Mutating a minibinder against a Streptomyces STAS domain protein

The target is a STAS domain-containing protein from an unclassified Streptomyces.

Target sequence: MSYDQPRIEVLLDQDEVRVVVLSGEFDIDNVEPVREVLTAAARDGVRRVVDVTRLVFADSSLLTTLLASRRDGPLVLAGPVPPQFAQLLRLSSAESVLEIAPTLDDARSFRPSPRRDP

Starting binder sequence: SSSLSIEEKIEQLREVFKEYGLEEEFDEIIEYAEELVPENPEKVRRSSRKHKRRGRLPSADDIDFEDFDEDDEEYNEIILKAQLAQFATLILAQ

The two are predicted to dock like this:
Amino acid sequence: MSYDQPRIEVLLDQDEVRVVVLSGEFDIDNVEPVREVLTAAARDGVRRVVDVTRLVFADSSLLTTLLASRRDGPLVLAGPVPPQFAQLLRLSSAESVLEIAPTLDDARSFRPSPRRDP
Amino acid sequence: SSSLSIEEKIEQLREVFKEYGLEEEFDEIIEYAEELVPENPEKVRRSSRKHKRRGRLPSADDIDFEDFDEDDEEYNEIILKAQLAQFATLILAQ
């Protein structure tokens, strides 16, 4: 039985895209660094991609952090979304507001909506 | 002090869902928690540590409104559902 430590990896900017890779388990005790790196990327004016393919477990704290970060600018998730997190997204209806691309390559090319549709 | 059964705790949670107009979503969220907890009991307990203090169950007082946007009801409902789903997993992981 092993604990999958949370890991946040920020890839070098490429084509004005910053990819943040999330691995392991995320909860209230470790989401603040996620918020910090996403805020910094928004401040730097790069397009933000969050690669969620390596999440082992994530709770409402991570989902809330991702949703709230959209106030600083567009955000795209790169899938495939792991089953546990996909279920959380589905039951909360977060898929209606989060941009989720099927792959990292798709996410890098994704053009987020400039505004939420009224 | 608190000796409520899991069933009683779930019924208290149902009342929170009703208070926020989410009664129709309650069964789906409970099903999610019933599926998740047996496969991930340690992860669920660990993720809920800060929200669950010794001797206290999740209740309406534990809802975190910090990230709510008063002008965006759809966004707020998503965050609320996610928090209530976490409360359900906490109760079932007892």

All structures and outcomes here come from computational prediction, and real binding may differ.

The first mutant combines F68H, D69S, Y75F and Q86H in the binder, and is predicted to bind far worse than the starting design. In the binder's fourth helix, Y75 lies against target L67, A68 and R71, whereas phenylalanine misses A68. Q86 rests on target D59, which histidine only grazes. The loop mutations at 68 and 69 give up faint contacts with target R71. These small losses may add up, but none can be singled out. The starting design is kept.

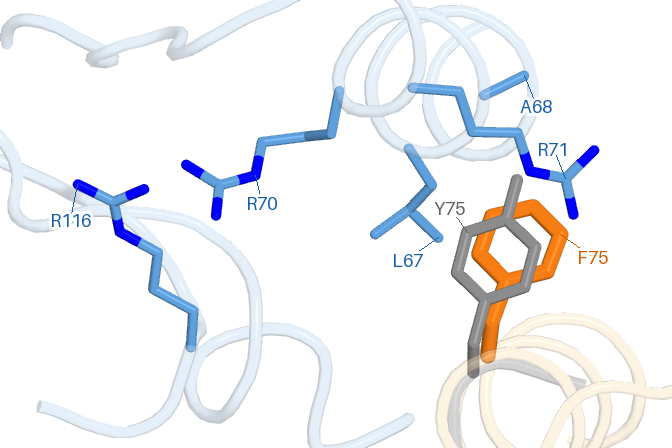
Y75F near target L67, A68, R70 and R71, with the old side chain in gray, the new one in orange and target residues in blue. Each close-up shows one of several predicted models, with close polar atoms joined by dashes; the text goes by what most predictions agree on, which may be fewer bonds.

S47Y with Y75E gives a better predicted binder. Glutamate at 75 still touches target L67 and now forms salt bridges with R70 and R71, positive side chains whose charge tyrosine could not offset. In the binder's third helix, Y47 keeps the serine's contact with target F57 and adds a hydrogen bond to D59. Binder R46 and K50 also pick up salt bridges to target D4 and D27. Either mutation could be responsible, and both enter the best design so far.

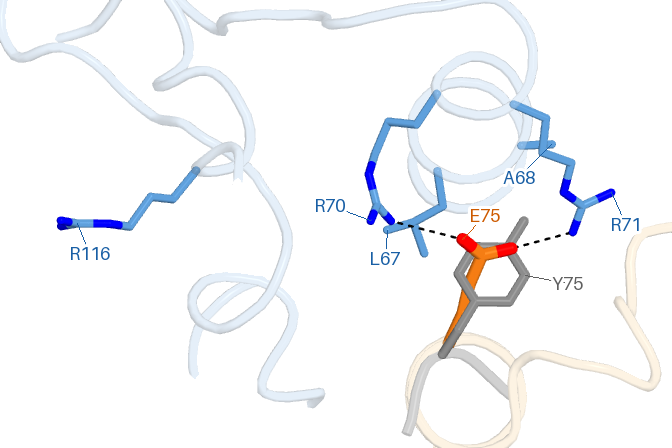
Y75E beside target L67, A68, R70 and R71.

The combination H51S, R54K, D67E and E74L is predicted to be harmful. Binder positions 51 and 54 make no lasting contact before or after, and E67 reproduces the aspartate's contacts with target R35, T64 and R71. The visible loss is in the fourth helix, where leucine at 74 still touches target V97 but cannot hydrogen bond to S96 as glutamate does. That may explain the decline, and the mutant is set aside.

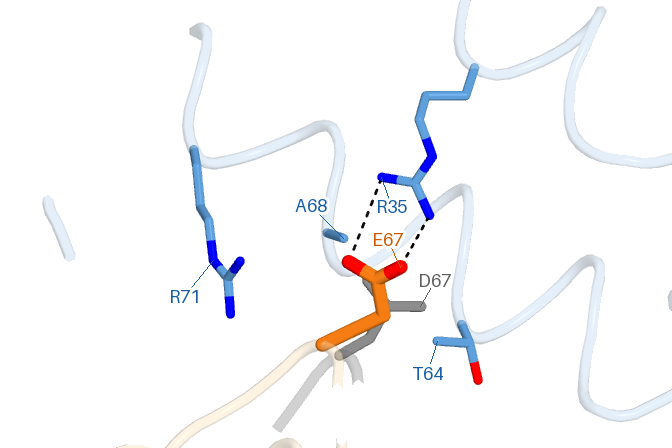
D67E with target R35, T64, A68 and R71.

A mutant carrying K43A, Y47S, K50R and I78A is predicted to bind better. A43 touches target F57 where lysine touched V56, and binder N40 and V44 join it there. The restored S47 hydrogen bonds to target D59, so that bond does not need tyrosine. R50 keeps a salt bridge to target D29 and trades D27 for contact with I28. A78 retains only target S92 and A94 from the isoleucine's broader patch, while binder D72 gains a salt bridge to target R70. Smaller side chains may let the helices settle more comfortably. This becomes the best design so far, with E75 retained.

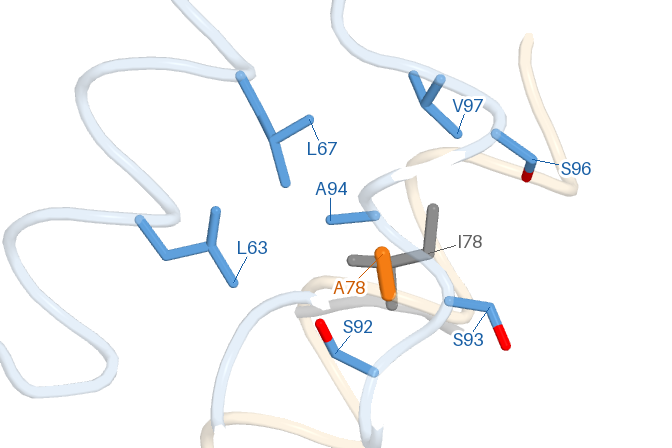
I78A among target L67, S92, S93, A94 and V97.

With R46S and R49V, the design is a much poorer predicted binder. These third-helix arginines form salt bridges with target E25 and D29, respectively, and R46 also touches Y3. Neither short, uncharged replacement holds a contact, and binder S47 loses target F57 and D59. The acidic patch appears to need positive partners, so both arginines stay.

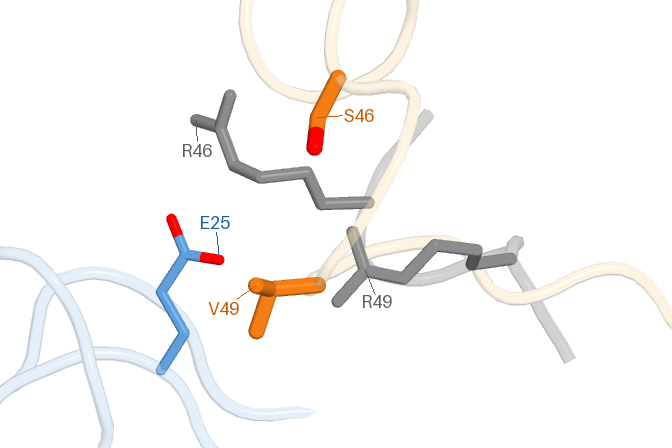
R46S and R49V near target E25, with the old binder laid onto the new pose.

Next come E75Y and A78H, which together are predicted to bind far worse. Tyrosine regains target A68 but gives up the salt bridges to R70 and R71. Histidine hydrogen bonds to the backbone of target S92 and S93, yet binder L36 and N40 lose target F57. Lost charge pairing and added bulk are both plausible causes, and neither mutation is kept.

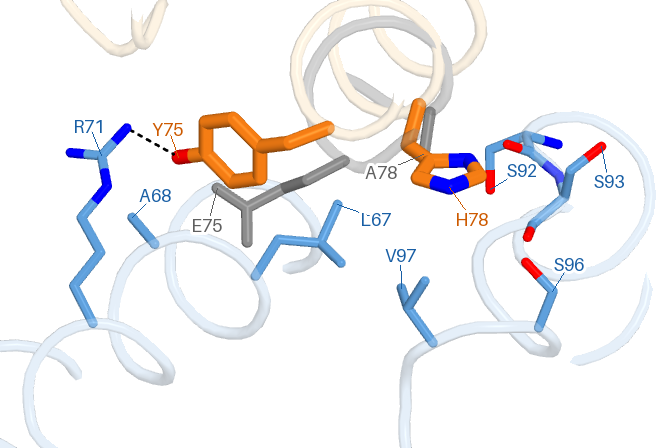
E75Y and A78H facing target L67, A68, R71, S92, S93, S96 and V97.

N40D, V44Y, D67T and Q86E yield a poorer predicted binder. Positions 40 and 44 both let go of target F57, and threonine in the loop at 67 loses the salt bridge to target R35. E86 still hydrogen bonds to target S60, but sets a negative charge beside D59, to which neutral glutamine could donate a hydrogen bond. Any of these could contribute, and the best design so far stands.

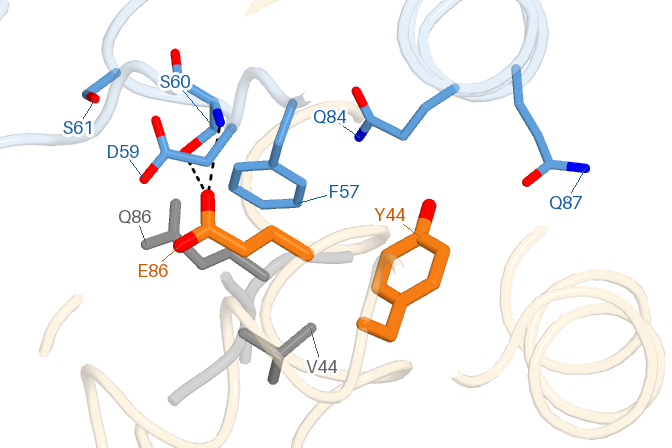
Q86E and V44Y with target F57, D59, S60, S61 and Q84.

The pair E74D and A78D is predicted to be very harmful. No reliable bound arrangement emerges, so the new contacts cannot be read. Beforehand, E74 reaches target S96 and V97, and A78 sits against S92 and A94. Aspartate may be too short at 74 or costly to bury at 78, and it is also a poor helix former. The mutant is dropped.

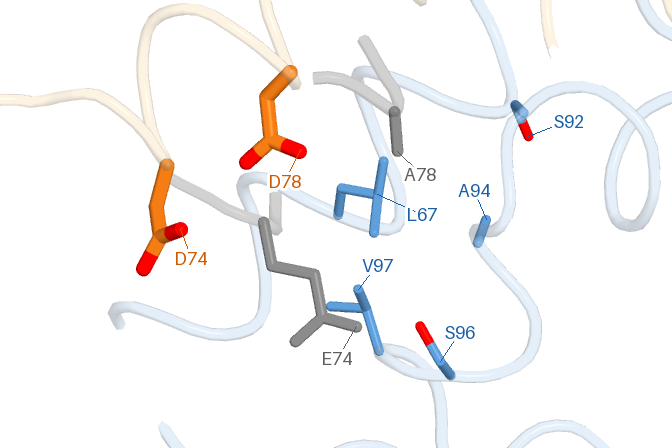
A78D and E74D near target L67, S92, A94, S96 and V97, with the mutant laid onto the earlier design's pose.

A mutant with N40Y and R50K is predicted to bind worse. Tyrosine in the loop at 40 keeps target F57 and adds Q84, while lysine at 50 gives up target I28 but pairs with both D27 and D29. Farther away, binder D67 loses target R35 and A68. The local contacts do not explain the decline, and both mutations are discarded.

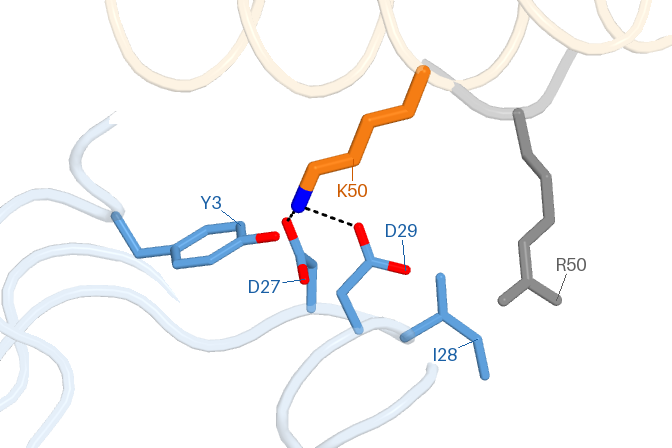
R50K beside target Y3, D27, I28 and D29.

Combining E25D, A43P, E66D and D67L in the binder is predicted to be very harmful. Positions 25 and 66 have little contact either way. Leucine at 67 keeps the backbone hydrogen bond to target R71, which needs no particular side chain, but cannot pair with R35. Proline may distort the third helix, since binder positions 40, 43 and 44 all lose target F57. Nothing is carried forward.

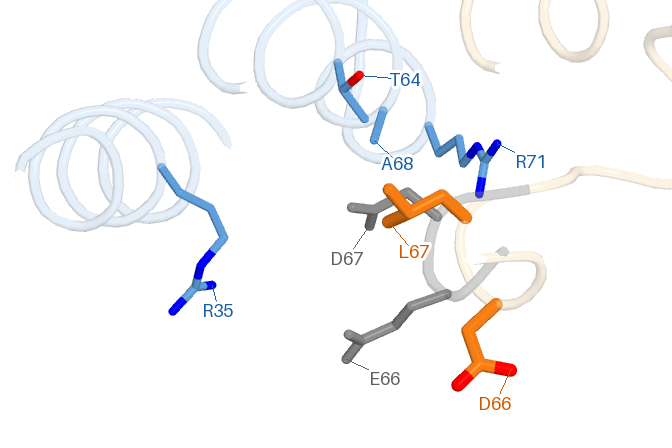
D67L and E66D near target R35, T64, A68 and R71.

The mutant with E28S, R49K, F68Y and Q86A is a far poorer predicted binder. Binder positions 28 and 68 barely take part in the interface. The clearer changes are that K49, though still positive, loses the salt bridge to target D29, and that A86 cannot make glutamine's hydrogen bonds to target D59 and S60. Reach and hydrogen bonding probably matter here, and the mutant is set aside.

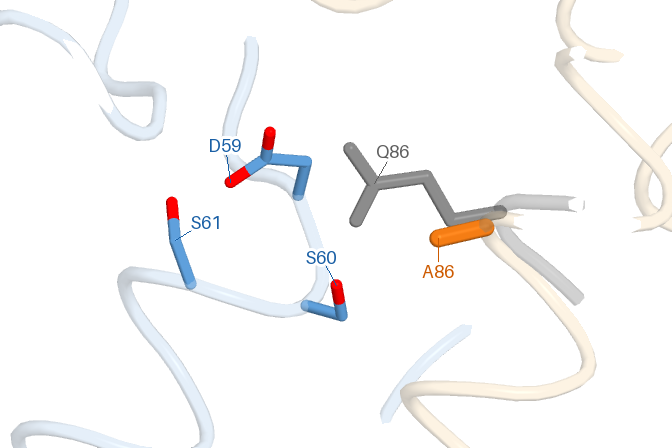
Q86A next to target D59, S60 and S61.

Y32S with A78T is predicted to bind much worse. In the binder's second helix, Y32 covers target Q87, L88 and L91 and hydrogen bonds to Q84. Serine merely brushes L91, and neighboring binder residues I29 and L36 lose contacts too. T78 adds a contact with target L67, so the missing ring is the more visible suspect. Y32 and A78 remain.

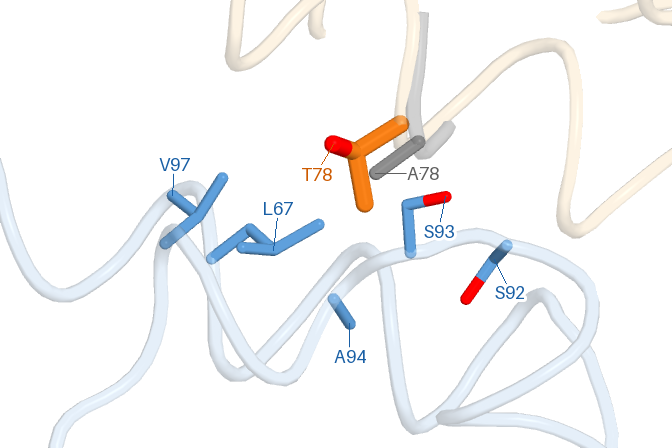
A78T among target L67, S92, S93, A94 and V97.

Together, Y32W, F68L, E74Q and K81E make a much poorer predicted binder. The binder takes a different pose, in which positions 32, 68 and 74 have no lasting contact. K81 had touched target S92 and hydrogen bonded to S93, whereas E81 lands by S60 and the like-charged D59. With the whole interface rearranged, blame cannot be assigned, and the mutant is dropped.

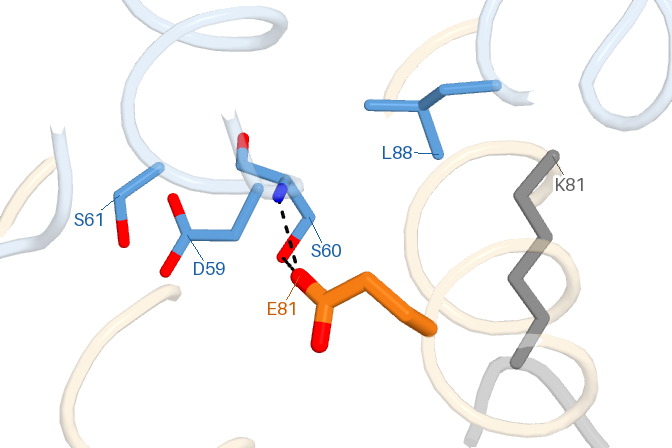
K81E near target D59, S60, S61 and L88, with the old binder laid onto the new pose.

Y32R and D69Q are predicted to be very harmful as a pair. Arginine keeps only target L91 from the tyrosine's contacts, and binder L36 shifts from target F57 and Q84 to Q87. In the loop, Q69 still touches target R71 but lacks the aspartate's salt bridge. Both the flat ring and the negative charge may be missed, so both are kept.

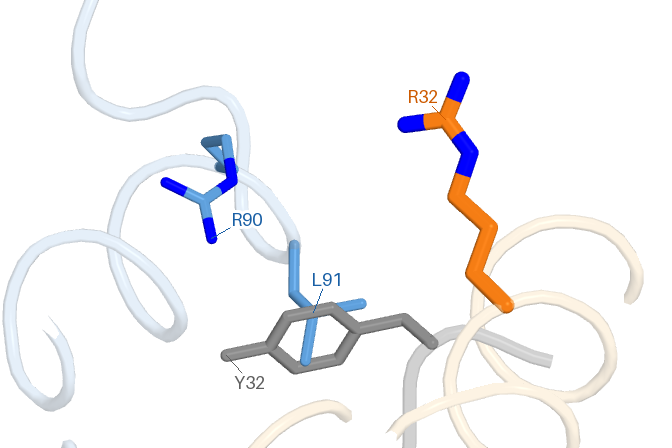
Y32R near target R90 and L91, with the old binder laid onto the new pose.

A mutant bearing N40Q, A43P, R50K and A78I is predicted to bind far worse. Positions 40 and 43 lose target F57, and 50 loses target I28 and D29. Isoleucine recovers its broad patch, including target L67 and V97, but that does not compensate. Proline at 43 again accompanies the loss of F57, which suggests a disturbed helix. The best design so far is unchanged.

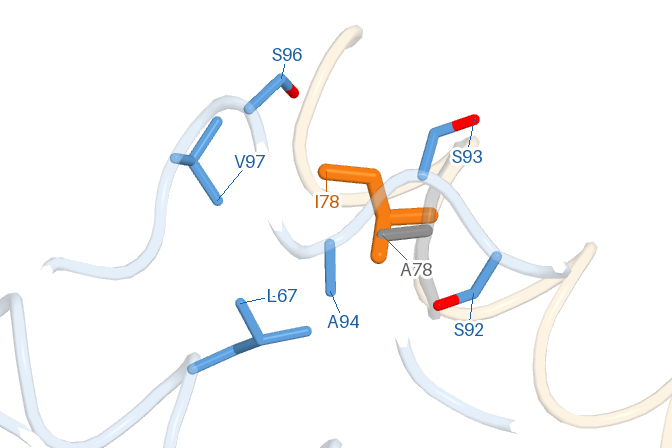
A78I among target L67, S92, S93, A94, S96 and V97.

Y32D, E35V, D67Y and Q83M produce a far poorer predicted binder. Aspartate at 32 leaves the target's L88 and L91, a nonpolar surface ill suited to a charge. Y67 keeps target T64, A68 and R71 but forfeits the salt bridge to R35. Binder positions 35 and 83 have little contact to lose. The changes at 32 and 67 are the likelier causes, and none of the mutations is kept.

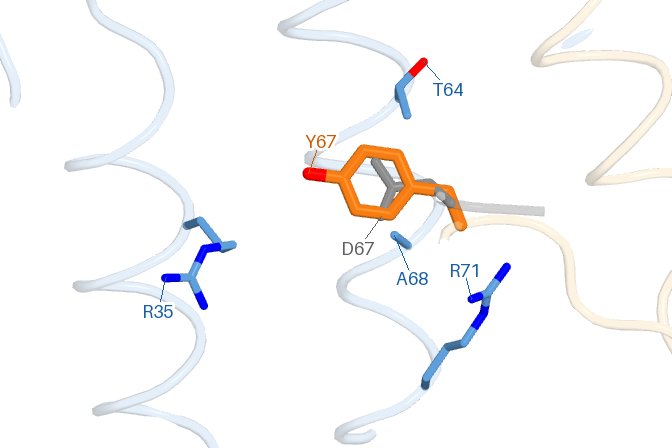
D67Y with target R35, T64, A68 and R71.

With R50V and F68D, the design is predicted to bind much worse. Valine touches target I28 and D29 but cannot form arginine's salt bridge. D68 loses a faint contact with target R71, and its neighbor D67 detaches from target R35, T64 and A68. Binder H51 and R54 gain contact with target I28, apparently too little to make up for this. The mutant is discarded.

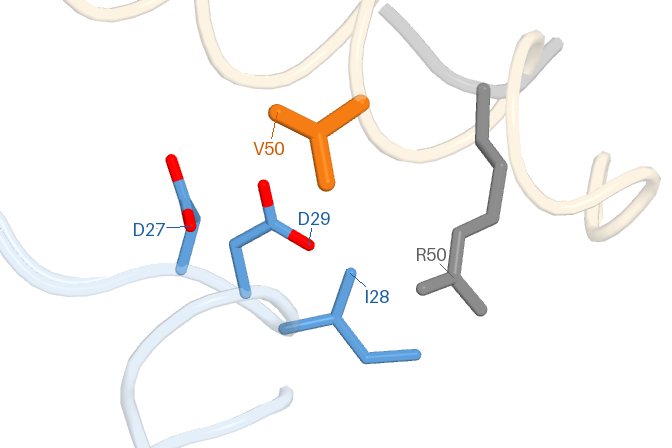
R50V beside target D27, I28 and D29.

The set V37I, R45E, E77R and T89V is predicted to be helpful. None of these helical positions holds a target contact before or after. Elsewhere, binder R50 adds a salt bridge to target D27 and H51 meets target I28, while Y32 and Q86 lose hydrogen bonds to target Q84 and D59. The contacts do not clearly explain the gain, which might come indirectly through the binder's own packing or charge balance. All four mutations are kept.

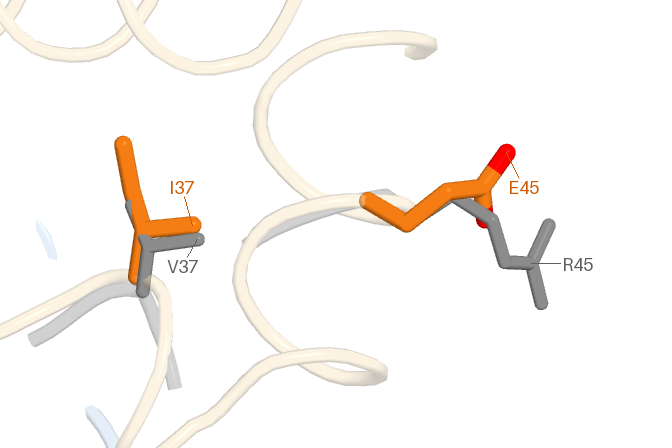
V37I and R45E, with no target residue close enough to be drawn.

This mutant is the best design overall. It is predicted to bind far better than the start, with a confidently modelled interface, and carries V37I, K43A, R45E, K50R, Y75E, E77R, I78A and T89V.

Final binder sequence: SSSLSIEEKIEQLREVFKEYGLEEEFDEIIEYAEELIPENPEAVERSSRRHKRRGRLPSADDIDFEDFDEDDEEENRAILKAQLAQFAVLILAQ

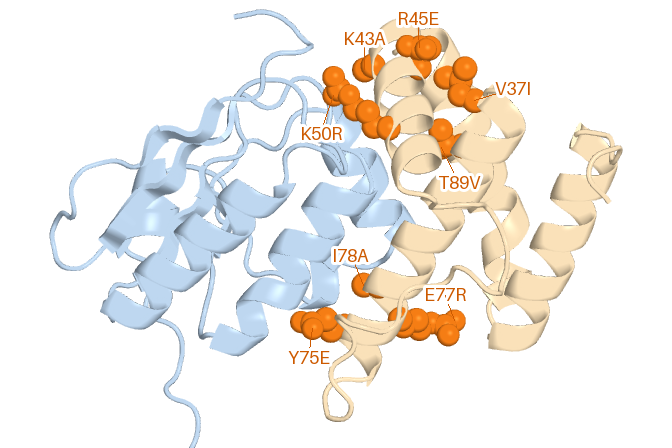
The final complex, with the target in pale blue, the binder in pale orange and side chains that differ from the start as orange spheres.

The predictions favor a binder that matches two oppositely charged patches on this target, although every mutation was tested alongside others and individual roles are inferred. Target E25, D27 and D29 suit arginines on the binder's third helix, at 46 and 50, supported in the final model by R53 and R54; R49 also looks worth keeping. Target R35, R70 and R71 suit acidic side chains at binder positions 67, 69, 72 and 75.

Around these charges, the favored design sets Y32 on target L88 and L91, and surrounds target F57 with L36, N40, A43, V44 and S47. Its fourth helix places a small alanine at 78 and uses long polar side chains, E74, K81 and Q86, to hydrogen bond to target S96, S93 and S60. The predictions argue against replacing Y32, putting proline at 43, enlarging or charging 78, placing a negative charge beside target D59, and trading salt bridges for extra nonpolar contact.